# A nanobody against a pyridoxamine 5'-phosphate oxidase family protein

The binder covers a surface made of an acidic helix, a neighbouring loop and nonpolar side chains from nearby strands. This surface belongs to a pyridoxamine 5'-phosphate oxidase family protein from Natrialbaceae.

Target sequence: MPPEFTESETELSHEACEEILRDRGTGVLSLASGDEAYAVPISFGYAGETETVYVSFLGYSADSEKVAFAEDTSRASLVTYDVRGKFDWTSVVVRGPIREIDDDEWDGLVDAIEDNAWYPSLFSTSDPQGKLRGFALTVEELSGLEDDSGA

Starting nanobody: QVQLVESGGGLVQAGGSLTLSCVASGRRVIFLEMGWFRQAPGKEREFVAAINSFGGITNYADSVKGRFTISRDDAKNTVYLQMNSLKPEETAVYYCAAGYSVDDVDDPDDYKYWGQGTQVTVSS

Co-folded model of the target and the binder:
């Protein structure tokens, strides 16, 4: 095979995907309401012991679009990826149910988010009426791909 | 594992001013709803002021509105209560409180973490 563009990628192990989730703290969360998709860049934390991804939103009452979609979504996905070059990239996809956290989960959520490499930027919304809302995405499916042939 | 330490209390004459400070550790205040409560001898703990996790929303008890100001300095991880035109009936122990996503800002049961308090005494 003279071209290398067809078979250079490999599947990541479950453990490798978890390492990426622990090391990275930004990604894209995909939510749905019926047929309407809503995707947002987010900061996240990963709690490996419970296989849970934590995110937080600035929610202004019940009319925040992010919060409304998160409440209507039964099964969400999160993508985190790093593209360093054409043959040097990594991607991880998480899929599972998403729910708003209980009050006693806040310490764990903030611990997970503060543990990543990114400073928790609370999602550049200037909502002075806003209140922080926390969500948990349970990892039911975890898959990853990489290409490190050009590294 | 949030710890709150108040300071700035003391004796002041009626009409005077004090600034209380609450230094948080173990958590950045950008994640916390913060409040000030006070308790006079023989009375129930009462709400004074609150500030939300982003610092844009403040709430005050009617008895202090216009005289007290709550504020925060995220870089110092500190919340302040500026108290002006103090009255003798405001003699109390002042407590800093914190919680996540507090629904009822004037309900002390909504706040998970509490400081040990600082005494404010207003002499007539």
């Amino acid at each position: 095979m003279p071209p290398e563009f067809t078979e250079s990628e490999t599947e990541l192990s479950h453990e490798a995907c978890e390492e990426i989730l622990r090391d990275r703290g930004t990604g894209v969360l995909s939510l749905a309401s019926g047929d309407e998709a809503y995707a947002v860049p987010i900061s996240f934390g990963y709690a490996g012991e419970t296989e849970t991804v934590y995110v937080s939103f600035l929610g202004y009452s019940a009319d925040s679009e992010k919060v409304a979609f998160a409440e209507d979504t039964s099964r969400a996905s999160l993508v985190t990826y790093d593209v360093r070059g054409k043959f040097d990239w990594t991607s991880v996809v998480v899929r599972g149910p998403i729910r708003e956290i209980d009050d006693d989960e806040w310490d764990g959520l903030v611990d997970a988010i503060e543990d990543n490499a990114w400073y928790p930027s609370l999602f550049s919304t200037s909502d002075p009426q806003g209140k922080l809302r926390g969500f948990a995405l349970t990892v039911e499916e975890l898959s990853g791909l990489e290409d490190d042939s050009g590294a | 594992q949030v710890q709150l330490v108040e300071s700035g209390g003391g004796l002041v004459q009626a009409g005077g001013s004090l600034t209380l400070s609450c230094v948080a550790s173990g958590r950045r205040v950008i994640f916390l709803e913060m409040g000030w409560f006070r308790q006079a001898p023989g009375k129930e703990r009462e709400f004074v002021a609150a500030i939300n996790s982003f610092g844009g929303i403040t709430n005050y008890a009617d008895s202090v509105k216009g005289r007290f100001t709550i504020s925060r300095d995220d870089a110092k991880n500190t919340v302040y209560l500026q108290m002006n035109s103090l009255k003798p009936e405001e003699t109390a122990v002042y407590y800093c409180a914190a919680g996540y996503s507090v629904d009822d800002v004037d309900d002390p049961d909504d706040y998970k973490y509490w400081g040990q308090g600082t005494q404010v005494t207003v002499s007539s």

Numbering is sequential along each chain and follows no antibody scheme. Every structure and outcome here is a computer prediction, unconfirmed by experiment. Each candidate is compared with the parent sequence, meaning the best design up to that point.

At the start, the binder's CDR1 meets the target helix, where its Arg27 forms salt bridges with Asp107, Asp111 and Glu114. CDR2 lies by the target's loop, Pro128 to Lys131, and CDR3 spans helix and loop.

## CDR2 at the target loop and strands

Does p.Ile57Phe make the binder less sticky toward the target? No, it is predicted to be about equally sticky. Ile57 rests against the target's Gln129, and the larger ring reaches Pro128 as well. The extra contact brings no clear benefit, so the parent sequence stands.

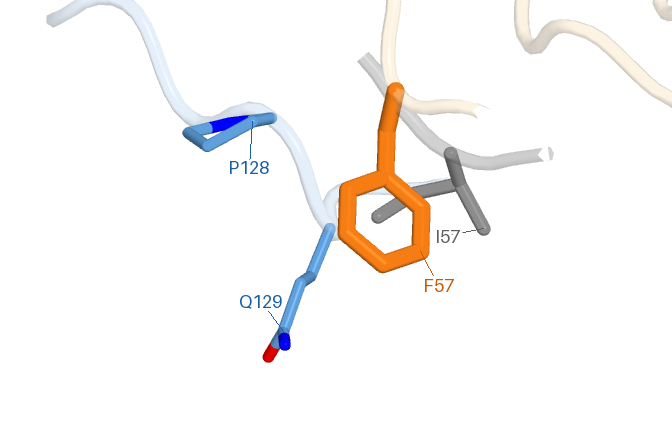
The p.Ile57Phe substitution beside target Pro128 and Gln129, with the old side chain gray, the new one orange and target residues blue. Each close-up shows one of several predicted models, with close polar atoms joined by dashes; the discussion ignores those that don't recur across predictions.

Does p.Asn52Arg represent an improvement in binding? Yes, a predicted improvement, and Arg52 enters the parent sequence. Asn52 hydrogen-bonds to the backbone of target Gly130, whereas arginine only grazes Gly130 and Lys131. The binder's Val102 also loses its backbone hydrogen bond to Lys131. These contacts do not explain the gain, though added positive charge may suit so acidic a target.

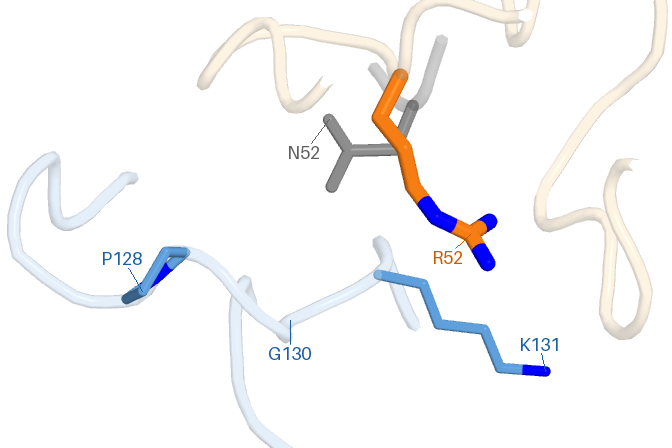
The p.Asn52Arg substitution with target Pro128, Gly130 and Lys131.

With Arg52 in place, is binding better after p.Ile57Phe, or not? Not better; the prediction is essentially unchanged. Isoleucine now touches both Pro128 and Gln129 of the target, and phenylalanine simply does the same.

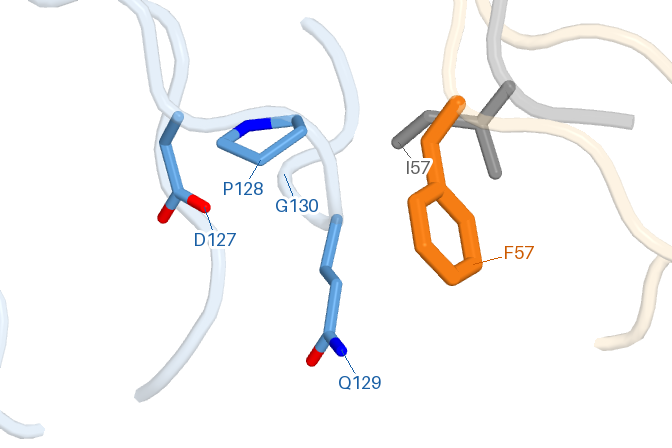
The p.Ile57Phe substitution with target residues Asp127 to Gly130.

Should p.Phe54Leu go into the affinity-maturation round? No; it is predicted to undermine binding. Phe54 lies against the target's Leu132, while leucine meets Leu58 and Ser121 instead. The binder's Ile30 gains contact with target Pro120, and its Phe31 with Ile113, but these evidently do not compensate. The broad ring probably covers this nonpolar patch better.

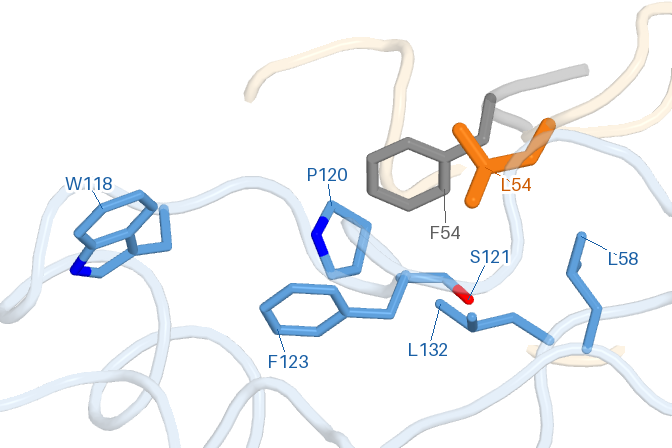
The p.Phe54Leu substitution among target residues including Leu58, Ser121 and Leu132.

Does p.Ile57Leu leave the binder less sticky? No, the modelled stickiness is about the same. Leucine matches isoleucine in size and keeps its contacts with target Pro128 and Gln129, suggesting that side-chain branching matters little here. Ile57 stays.

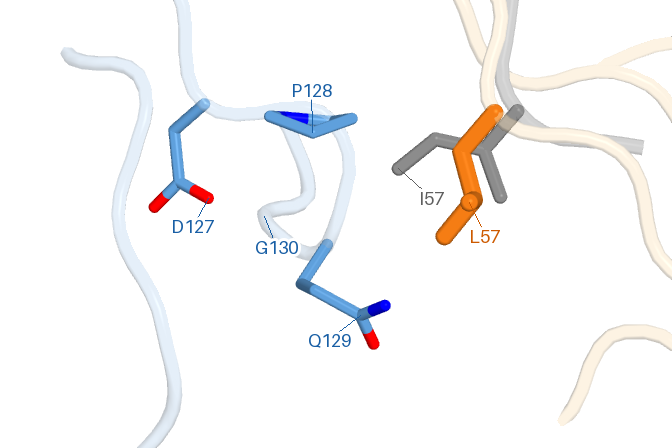
The p.Ile57Leu substitution with target residues Asp127 to Gly130.

## CDR1 and CDR3 along the target helix

Is p.Phe31Leu, in CDR1, an improvement in binding? No, it is a predicted regression. Phe31 sits against the target's Val110 and Glu114, but leucine keeps only Glu114. The smaller side chain probably leaves a nonpolar part of the helix less well covered.

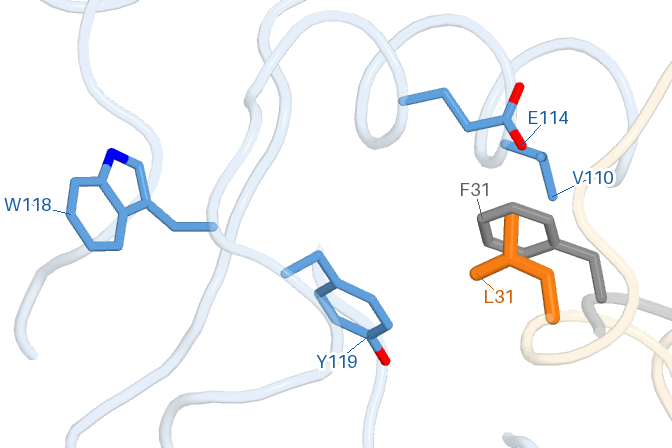
The p.Phe31Leu substitution with target Val110, Glu114, Trp118 and Tyr119.

Is binding better after p.Ser101Arg in CDR3, or not? It is predicted to be worse. Ser101 nestles against the target's Trp106 and hydrogen-bonds to the backbone of Leu132. Arginine gives up both for a salt bridge with target Glu100, and comes close to the like charge of Arg133. The new ion pair apparently cannot replace serine's close fit.

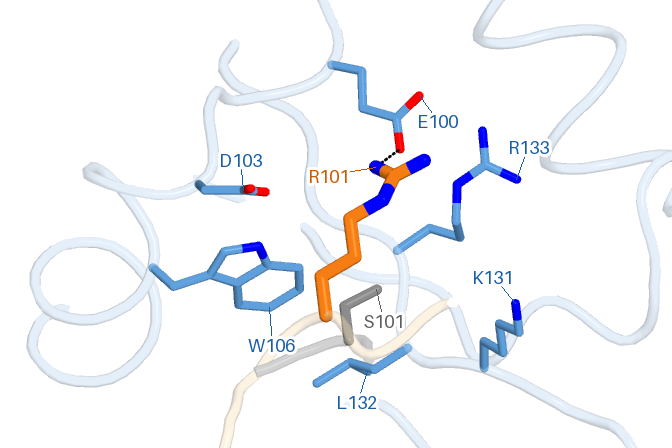
The p.Ser101Arg substitution among target residues including Glu100, Trp106, Leu132 and Arg133.

Should p.Phe31Trp go forward to affinity maturation? Yes; it is predicted to boost binding, and Trp31 joins Arg52 in the parent sequence. Tryptophan keeps phenylalanine's contacts with target Val110 and Glu114, extends to Ile113 and Leu132, and hydrogen-bonds to Glu114. The binder's Ile57 meanwhile loses touch with Gln129. A large ring bearing an NH donor seems well matched to a nonpolar patch with an acidic rim, which also fits leucine's poorer result.

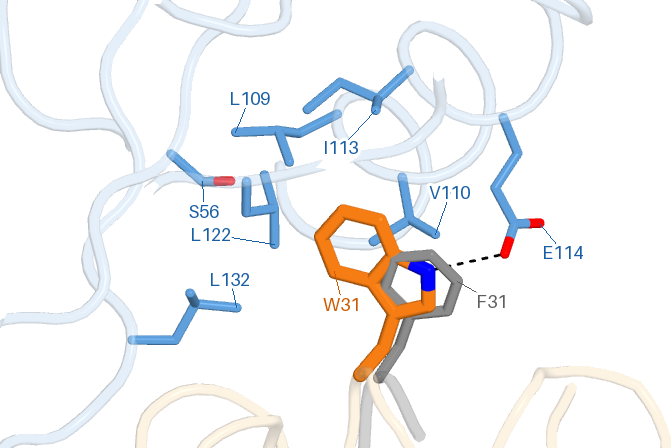
The p.Phe31Trp substitution among target residues including Val110, Ile113, Glu114 and Leu132.

## CDR2 around the target's prolines

With p.Ile57Thr, does the binder become less sticky? No, it is expected to hold about equally well. Ile57 now touches the target's Pro128, and the smaller, more polar threonine touches Gln129 instead. The position does not appear to need a strongly hydrophobic side chain, but the parent sequence is kept.

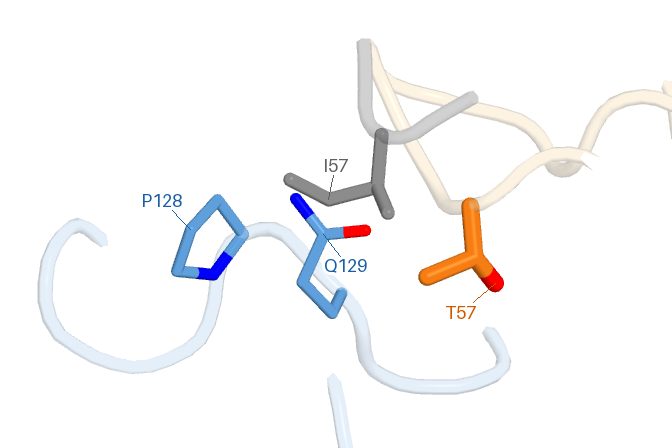
The p.Ile57Thr substitution with target Pro128 and Gln129.

Does p.Ser53Tyr improve binding to the target? No, the prediction is a regression. Ser53 only brushes the target's Leu58 and Leu132, while tyrosine leans on Pro120. The binder's Ile30 also reaches Pro120 and its Lys112 forms a salt bridge with Asp107, but its Phe54 comes away from Leu132. As with p.Phe54Leu, losing that contact accompanies a poorer result, so the added bulk may displace a useful neighbour.

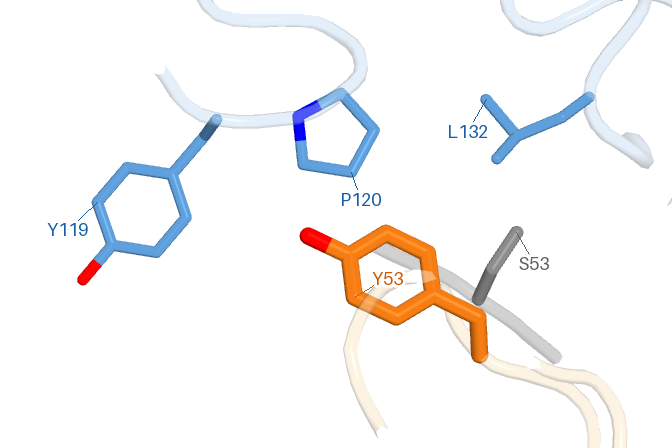
The p.Ser53Tyr substitution with target Tyr119, Pro120 and Leu132.

## CDR3 and CDR2 across helix and loop

Is binding better after p.Ser101Gln, or not? No, the computed binding is worse. Glutamine preserves serine's contact with target Trp106 but loses the hydrogen bond to the Leu132 backbone. Although it can form hydrogen bonds, it is probably too long to make this one.

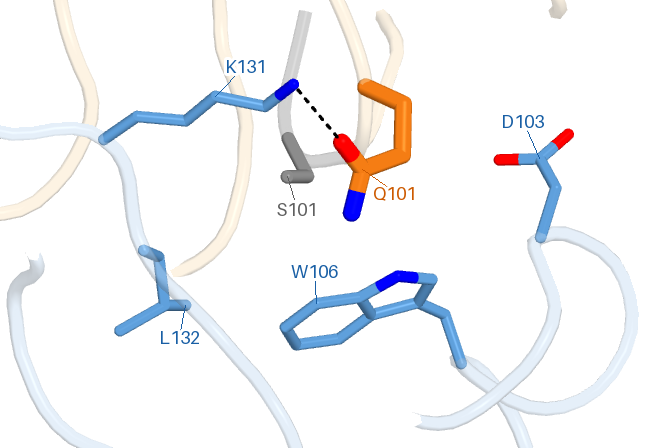
The p.Ser101Gln substitution with target Asp103, Trp106, Lys131 and Leu132.

Does p.Ser101Val belong in the affinity-maturation round? No; it is expected to weaken binding. Valine is closer to serine in size and still meets target Trp106, but it has no hydroxyl, and the bond to Leu132 disappears. Compactness alone seems insufficient.

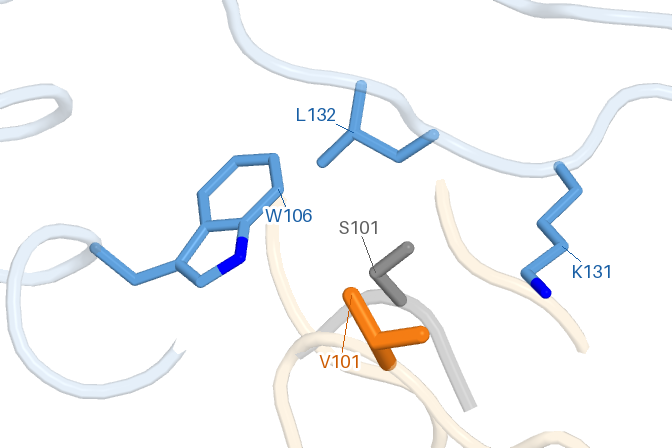
The p.Ser101Val substitution with target Trp106, Lys131 and Leu132.

Does p.Tyr113Phe, in CDR3, make the binder less sticky? No, it is about equally sticky in the prediction. Removing the hydroxyl ends the hydrogen bond to target Asp107, and phenylalanine makes no lasting target contact. That bond may be dispensable because the binder's Arg27 and Tyr100 also engage Asp107. Tyr113 remains in the parent sequence.

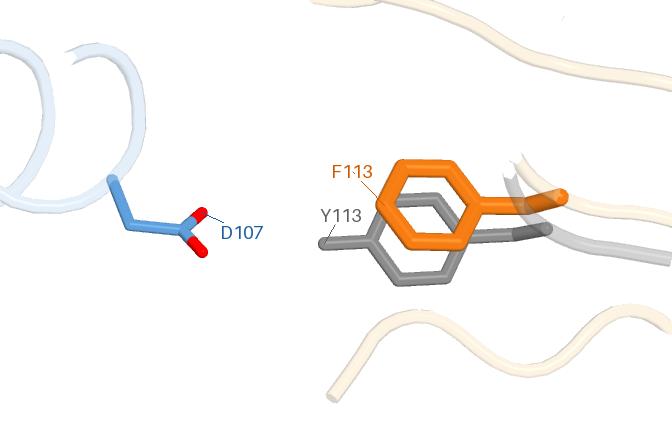
The p.Tyr113Phe substitution with target Asp107.

Does p.Tyr100Lys, in CDR3, represent an improvement in binding? No, it is a large predicted regression. Tyr100 lies across the target's Trp106, Asp107 and Val110 and hydrogen-bonds to Asp107. Lysine keeps only Asp107, forming a salt bridge with it. Elsewhere, the binder's Arg27 loses its salt bridge to Glu114, and Ser101 and Tyr113 lose their hydrogen bonds to Leu132 and Asp107. The ring appears to anchor the surrounding interface in a way that a flexible, charged chain cannot.

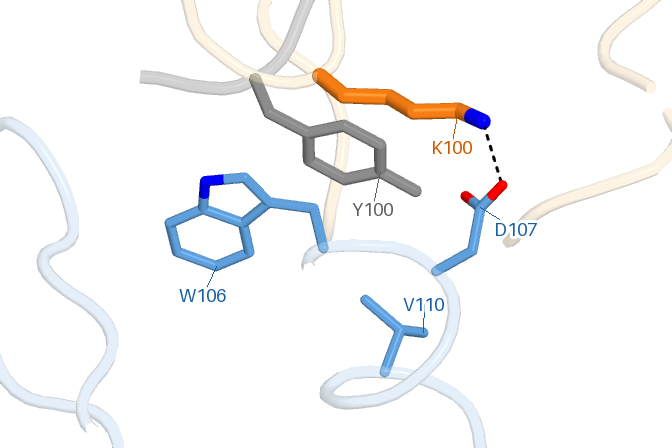
The p.Tyr100Lys substitution with target Trp106, Asp107 and Val110.

With Trp31 now present, is binding better after p.Ser101Arg, or not? It is again predicted to be worse. Arginine merely skims the target's Glu100 and Asp103, giving up serine's contact with Trp106 and its bond to Leu132. Every replacement tried here loses that bond, which makes it the likeliest common cause.

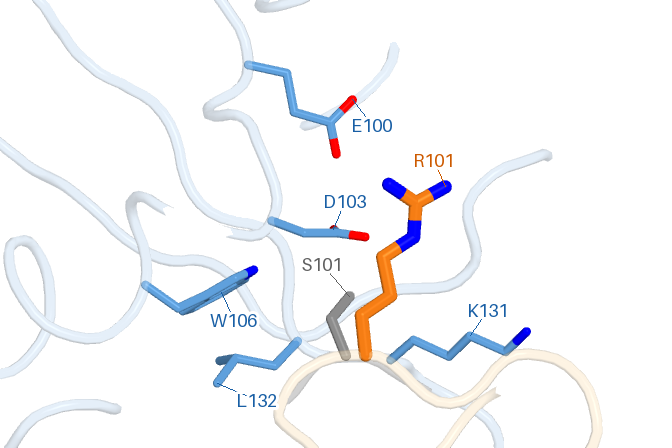
The p.Ser101Arg substitution among target residues including Glu100, Asp103, Trp106 and Leu132.

Should p.Ile57Ser, in CDR2, go into the affinity-maturation round? It is optional; predicted binding is essentially unaffected. Serine trades isoleucine's nonpolar contact with target Pro128 for a hydrogen bond to that residue's backbone. Neither seems to add more than the other, and Ile57 stays.

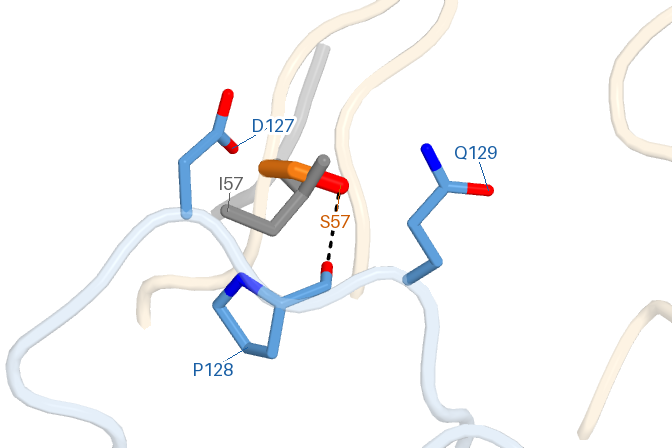
The p.Ile57Ser substitution with target Asp127, Pro128 and Gln129.

## The whole interface

The best design carries p.Phe31Trp + p.Asn52Arg. It is predicted to bind far better than the starting nanobody, although confidence in its modelled interface is only moderate.

Final nanobody: QVQLVESGGGLVQAGGSLTLSCVASGRRVIWLEMGWFRQAPGKEREFVAAIRSFGGITNYADSVKGRFTISRDDAKNTVYLQMNSLKPEETAVYYCAAGYSVDDVDDPDDYKYWGQGTQVTVSS

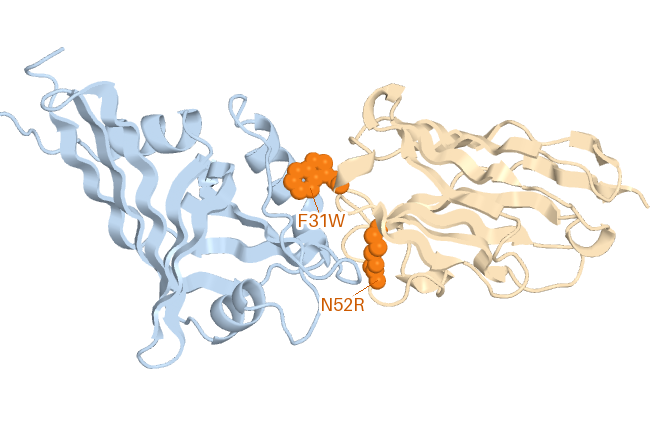
The final complex, with the target pale blue, the binder pale orange and the side chains that differ from the start as orange spheres.

The predictions favor aromatic side chains on this target's nonpolar patches: binder Trp31 against Val110, Ile113 and Leu132, Tyr100 against Trp106 and Val110, and Phe54 against Leu58 and Leu132. They favor a small hydroxyl-bearing residue at binder position 101, where serine reaches the target's Leu132 backbone, and serine over bulky tyrosine at 53. Arginine is preferred to asparagine at 52, where it ends up against target Lys131, though the reason is unclear.

The binder's Arg27 and Arg28 pair with the acidic helix, and its Asp103 with target Lys131, but these positions are untested. Binder position 57 tolerates every side chain tried, and 113 can spare its hydroxyl. The changes to avoid, according to the predictions, are shrinking the rings at 31 and 54, enlarging the serines at 53 and 101 and, above all, trading Tyr100's ring for a salt bridge.